Researcher: The target is a bacterial protein containing a DUF3786 domain, and the design is a 70-residue minibinder.

Target: MLGACDVPLTGALITFRELPSGEFYYEPFLKRAQVPLVKTFGLNYELFHAAGEKLGGKGAAMGDVSMSFWPFPKIPVTLLLWREDEEFPPDGNILFDASIKDILPVEDIAFLAGTVVYKLMAFSGV

Starting binder: SNSREVLAALFAPMREAFKPFFDEFDKIFDDDDDDDDDDDDKKLKALLEKMAEVMDKLFDAAEKILEALD

Modelled complex:
Amino acid sequence: MLGACDVPLTGALITFRELPSGEFYYEPFLKRAQVPLVKTFGLNYELFHAAGEKLGGKGAAMGDVSMSFWPFPKIPVTLLLWREDEEFPPDGNILFDASIKDILPVEDIAFLAGTVVYKLMAFSGV
Amino acid sequence: SNSREVLAALFAPMREAFKPFFDEFDKIFDDDDDDDDDDDDKKLKALLEKMAEVMDKLFDAAEKILEALD
């Protein structure tokens, strides 16, 4: 299936909220993926990079720090972090190739994002 | 031809198998009162190790099923 996926990558990255039904499933996505990502790595970017390399992730040029992962060959997941400043705490997001809306329903996308974050946390030794 | 249906059939049981992990995970990250508790750190680490082990097994099985259908 993944090697035979008919849906080509677009090269355009979208947020979870931009997905069909993304707003209705946003709270579980935040709770299970975005919030743990930021709480675990938002103040420790060296840990983020080290764990990401163990998972086979590759650096991306987005946010203050970012890494991309491939839980399935045709389904990339990109994690982003932004540093805190005087006005804002650290923040983060998770991006997907726009093709994902034609591959998985929103519940599975949230689940997939969570699994990447949980594996990172496991490799970080939290 | 049935790629999306096969994916849905694979992911639904994985989400169900992870539901107890999500419930326990939510408790750890929703509790603001005692982030310094050594017991919570040990619980989180054990939970993450078990989740990673289960995830590896489930995704490996899913990948093999999908390749067999190719």

What is the site like?

Modeller: It is a largely helical surface, contacted by both binder helices. The target's F72, F111, L112, Y118 and M121 form a hydrophobic stretch, bordered by its charged K31, R32, D108 and K119. All structures and outcomes here are computed, so experiments might show something different. Each step is compared with the baseline, the best design so far.

Researcher: After D70N, does the binder hold the target more or less avidly?

Modeller: Apparently neither; predicted binding is unchanged. The binder's last residue trades a hydrogen bond to the backbone of target M1 for a glancing contact, so that bond seems dispensable.

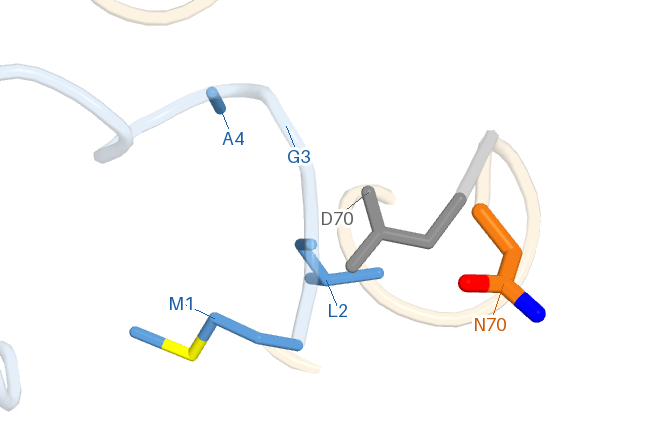
D70N near target M1, L2, G3 and A4, with the old side chain gray, the new one orange and target residues blue. Here and below, any dashes link polar atoms that lie close in one sampled model; the text follows the consensus of the predictions, so the two can differ.

Researcher: Should A12P be avoided?

Modeller: Not necessarily; it's predicted to be neutral. Neither residue keeps contact with the target. Proline can distort a helix, and here binder L7 leaves target L104 while binder S3 meets target C5.

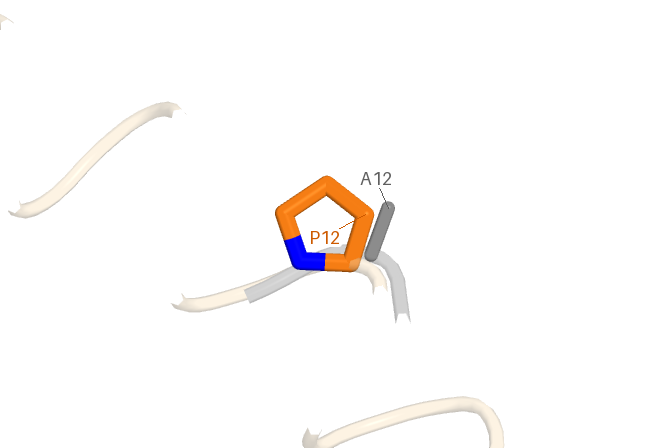
A12P, with no target residue close enough to draw.

Researcher: Does D30E raise binding?

Modeller: It doesn't; computed binding is flat. The aspartate only grazes target K31, and the glutamate has no lasting contact. Binder D26 switches its salt bridge from target R32 to K31, perhaps an even trade.

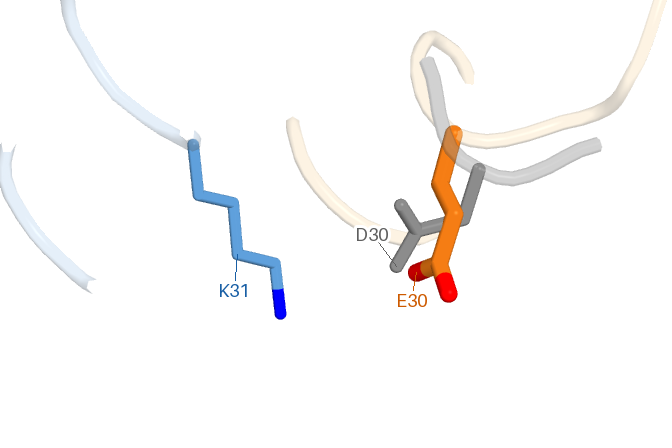
D30E beside target K31.

Researcher: Rank F18M against the baseline.

Modeller: The variant is predicted to bind more strongly and becomes the baseline. Both side chains rest on target F111, but flexible methionine may fit that ring more comfortably. Binder R15 also gains a salt bridge with target E107.

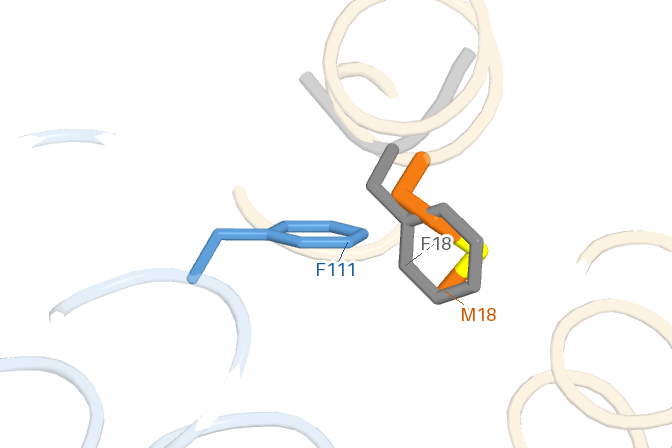
F18M beside target F111.

Researcher: What's the verdict on K19R?

Modeller: Neutral in the predictions. The positive charge is kept, and neither side chain engages the target.

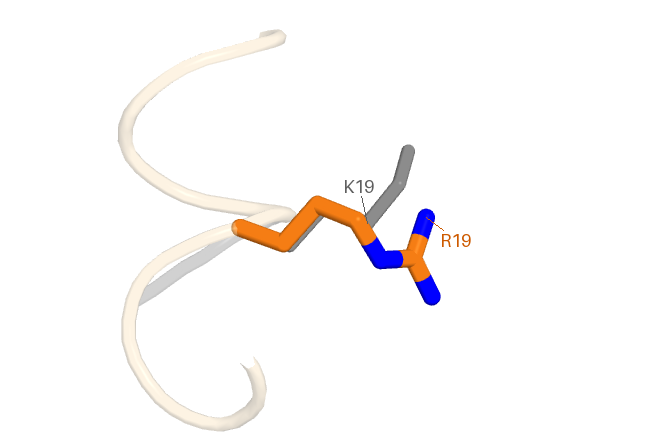
K19R, with no target residue near enough to show.

Researcher: Would you expect E63A to help?

Modeller: No, modelled engagement seems unaffected. Alanine gives up the glutamate's contact with target F72, which suggests that contact adds little.

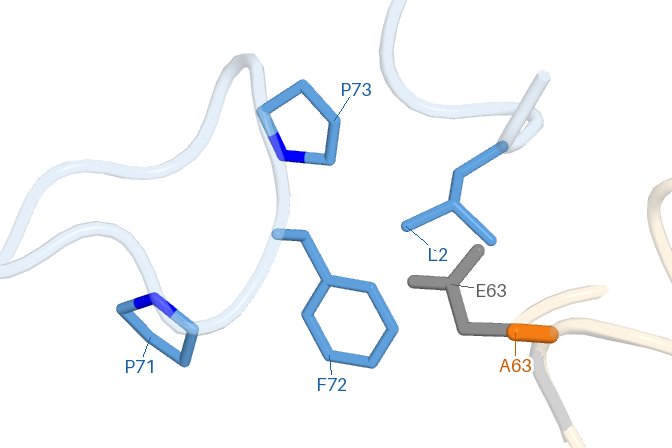
E63A near target P71, F72 and P73.

Researcher: With A12P and F22E together, is binding more or less avid?

Modeller: More avid, the predictions say, and both are carried forward. Binder E22 keeps the phenylalanine's contacts with target R32, F111 and Y118 and adds a salt bridge to R32, as does binder D23. Glutamate plausibly suits this border between charged and hydrophobic surface. Binder P12 still has no steady contact and was neutral on an earlier baseline, which points toward F22E, though that mutation isn't tested alone.

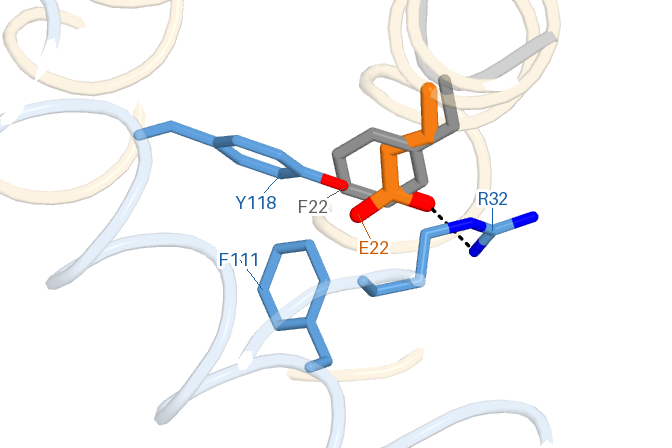
F22E among target R32, F111 and Y118.

Researcher: Should M14Q be avoided?

Modeller: Yes, predicted binding drops sharply. Methionine lies against target F111, whereas glutamine hardly reaches it, and binder R15 stops leaning on target D108. A polar amide is probably poor cover for that ring, and new contacts elsewhere don't compensate.

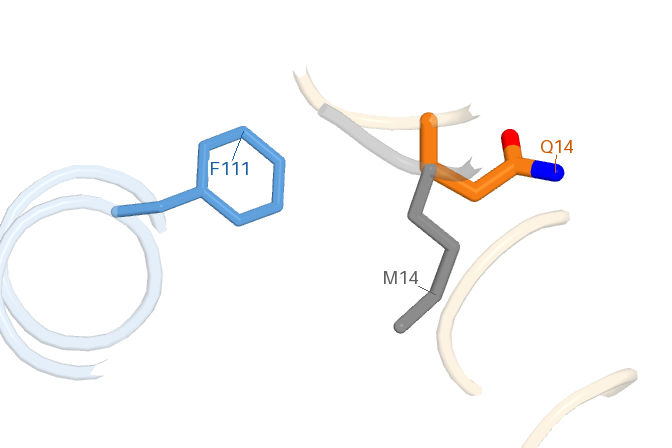
M14Q beside target F111.

Researcher: Does F29M raise binding?

Modeller: No, it stays level in the model. Methionine keeps target P36 and K39 but loses M121, so another sizeable hydrophobic side chain appears adequate.

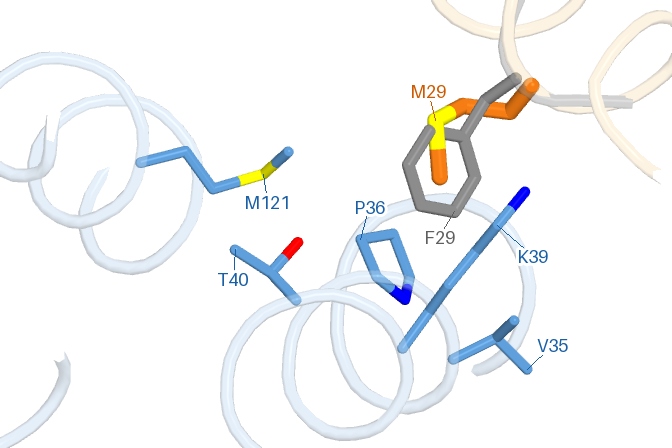
F29M near target P36, K39 and M121.

Researcher: Which binds more strongly, L7I or the baseline?

Modeller: Neither; they look equivalent in the predictions. Leucine sits against target F72, while isoleucine only brushes target I75, I103 and L104. Binder S3 gains a hydrogen bond to target D6, which may offset the loss.

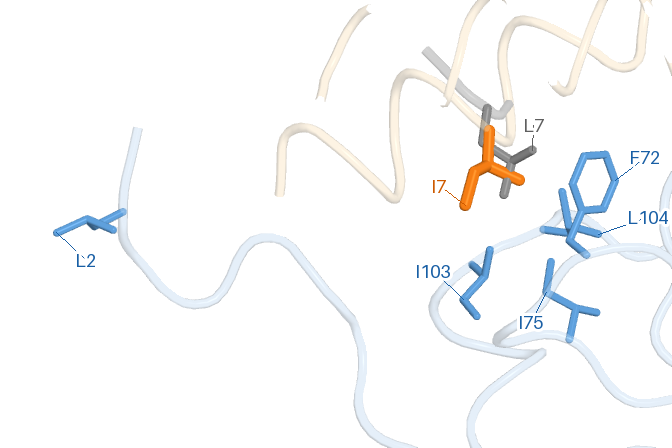
L7I near target F72, I75, I103 and L104.

Researcher: What's the verdict on R4L, D39K and L66V together?

Modeller: Favourable: predicted binding improves, and all three join the baseline. Binder L4 gives up arginine's hydrogen bond to the backbone of target D102, keeps target I103 and adds V7, a natural hydrophobic match. Binder V66 loses leucine's contact with target F72. Binder position 39 stays off the interface, though lysine there may ease repulsion in a long run of aspartates. Binder D26 also gains a salt bridge with target K31. The credit can't be divided among the mutations.

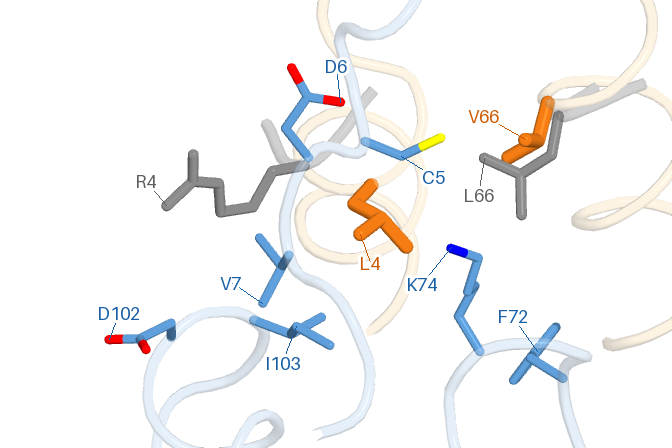
R4L and L66V, with target residues including V7, F72, D102 and I103.

Researcher: Would you expect R15A with F29L to help?

Modeller: No, the pair is expected to hinder engagement. Binder A15 keeps target F111 but loses E107 and the salt bridge to D108. Binder L29 merely skims target P36, where phenylalanine also reached K39 and M121. Either loss could be responsible.

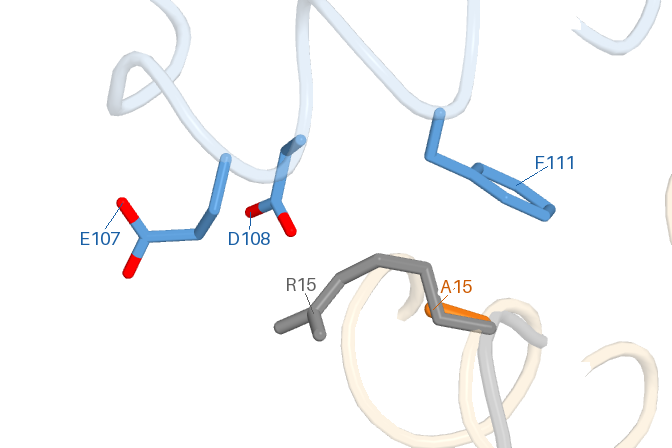
R15A near target E107, D108 and F111.

Researcher: After M55I, is binding more or less avid?

Modeller: More avid, by prediction, so this is the new baseline. Both residues nestle against target T115, Y118 and K119, so their partners don't explain the gain. The stiffer, branched isoleucine may fit more snugly, and binder D30 also gains a salt bridge with target K31.

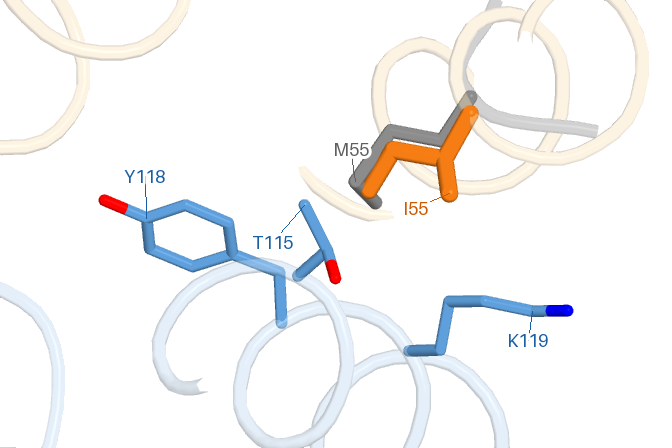
M55I against target T115, Y118 and K119.

Researcher: Should S3K be avoided?

Modeller: Not necessarily; it's computed to be neutral. Serine's faint contacts with target G3 and A4 disappear. So does the bridge from binder D30 to target K31, suggesting that it matters little.

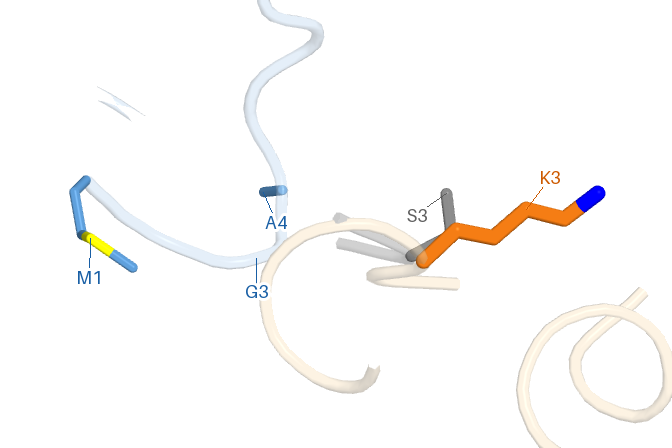
S3K near target M1, G3 and A4.

Researcher: Do A8R, E53K and E63A together raise binding?

Modeller: They don't; predicted binding is flat. Binder R8 reaches much farther than alanine, lying on target I103 and hydrogen bonding to the backbone of D102 and I103, but binder L4 loses target V7. Binder A63 largely releases target F72 as binder A62 meets it, and binder position 53 stays out of contact. Gains and losses may cancel.

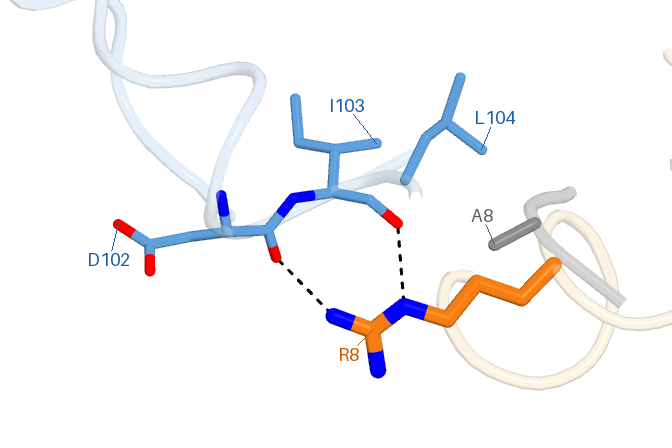
A8R near target D102, I103 and L104.

Researcher: Rank L48W against the baseline.

Modeller: The baseline is predicted to bind far more strongly. Leucine fits against target Y118, M121 and A122; tryptophan keeps the latter two and reaches V126, but loses Y118. Binder F59 also leaves target P71. The bulky ring probably unsettles the second helix, despite new contacts elsewhere.

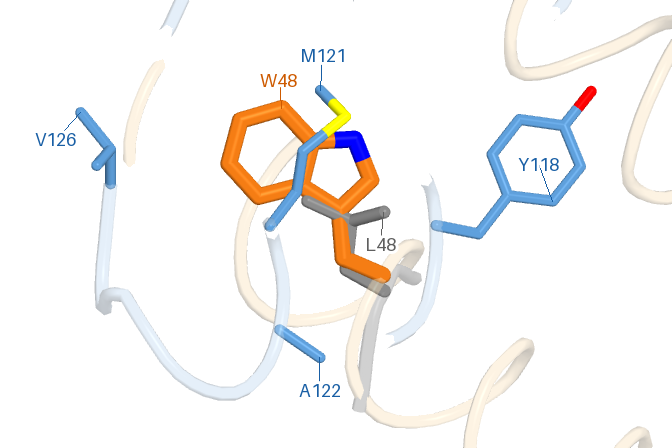
L48W among target Y118, M121, A122 and V126.

Researcher: What's the verdict on A8R with E63A?

Modeller: Neutral, with modelled binding unchanged. Binder R8 again bonds to the backbone of target D102 and I103, binder L4 again loses target V7, and binder A63 only grazes target F72. The outcome matches the version with E53K, so that mutation seems to make little difference.

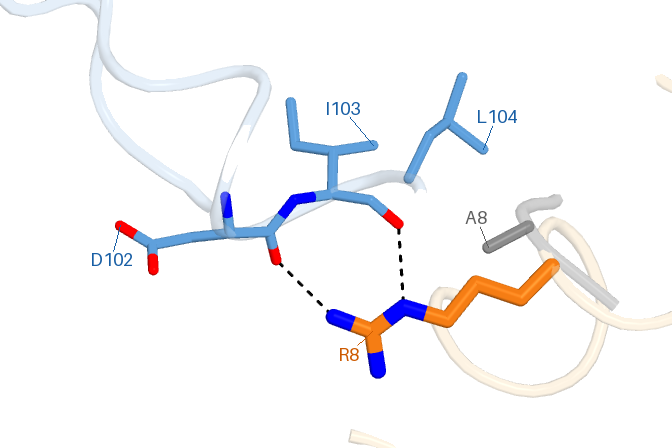
A8R beside target D102, I103 and L104.

Researcher: Would you expect L4I, L7V and F29G together to help?

Modeller: No, they should hinder engagement, according to the predictions. Binder I4 keeps target I103 but loses V7, while binder V7 retains target F72. Binder G29 loses target P36, K39 and M121, and glycine tends to loosen helices. Elsewhere, binder E22 gains a hydrogen bond to target Y118, but binder F59 and E63 lose target P71 and F72, respectively. F29G is a plausible cause, though it isn't isolated.

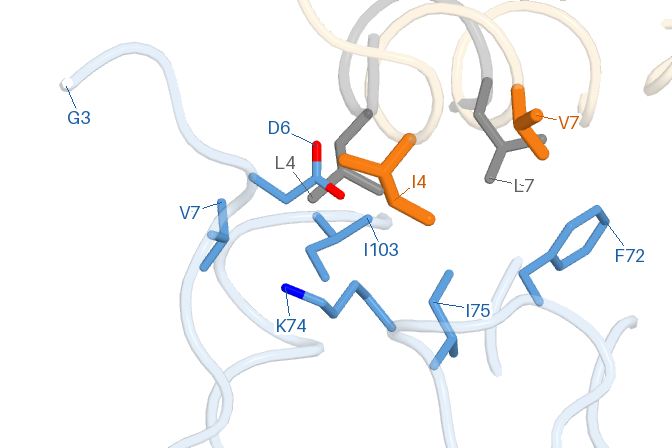
L4I and L7V, with target residues including V7, F72, I75 and I103.

Researcher: Which design is best overall?

Modeller: The one carrying R4L, A12P, F18M, F22E, D39K, M55I and L66V. It is predicted to bind far better than the start, with a confidently modelled interface.

Final binder: SNSLEVLAALFPPMREAMKPFEDEFDKIFDDDDDDDDDKDDKKLKALLEKMAEVIDKLFDAAEKIVEALD

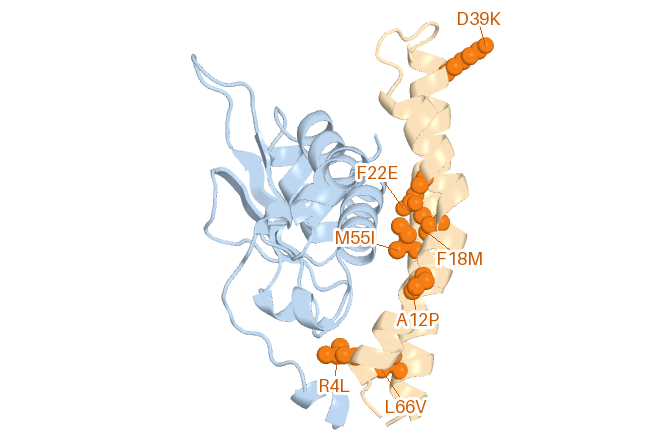
The final complex, with the target pale blue, the binder pale orange and side chains that differ from the start as orange spheres.

Researcher: So what does this target want from a binder?

Modeller: The predictions favour hydrophobic cover that fits closely. Binder F11 and F59 span the patch around target F72, F111 and L112, and binder F25 lies on target P36, Y118 and M121, though none of these three binder positions is varied. Target F111 favours methionine at binder positions 14 and 18. Around target Y118, the preferred binder residues are leucine at 48 and isoleucine at 55. Binder position 29 accepts phenylalanine or methionine, and leucine at 4 belongs to a favourable combination.

At the borders, the favoured design pairs opposite charges: binder E22, D23 and D26 with target R32, binder R15 with target D108, and binder D56 with target K119.

The predictions argue most strongly against polar glutamine at binder position 14 and bulky tryptophan at 48. Shrinking 29 to leucine or glycine, or 15 to alanine, also looks risky, although that evidence comes only from combined mutations.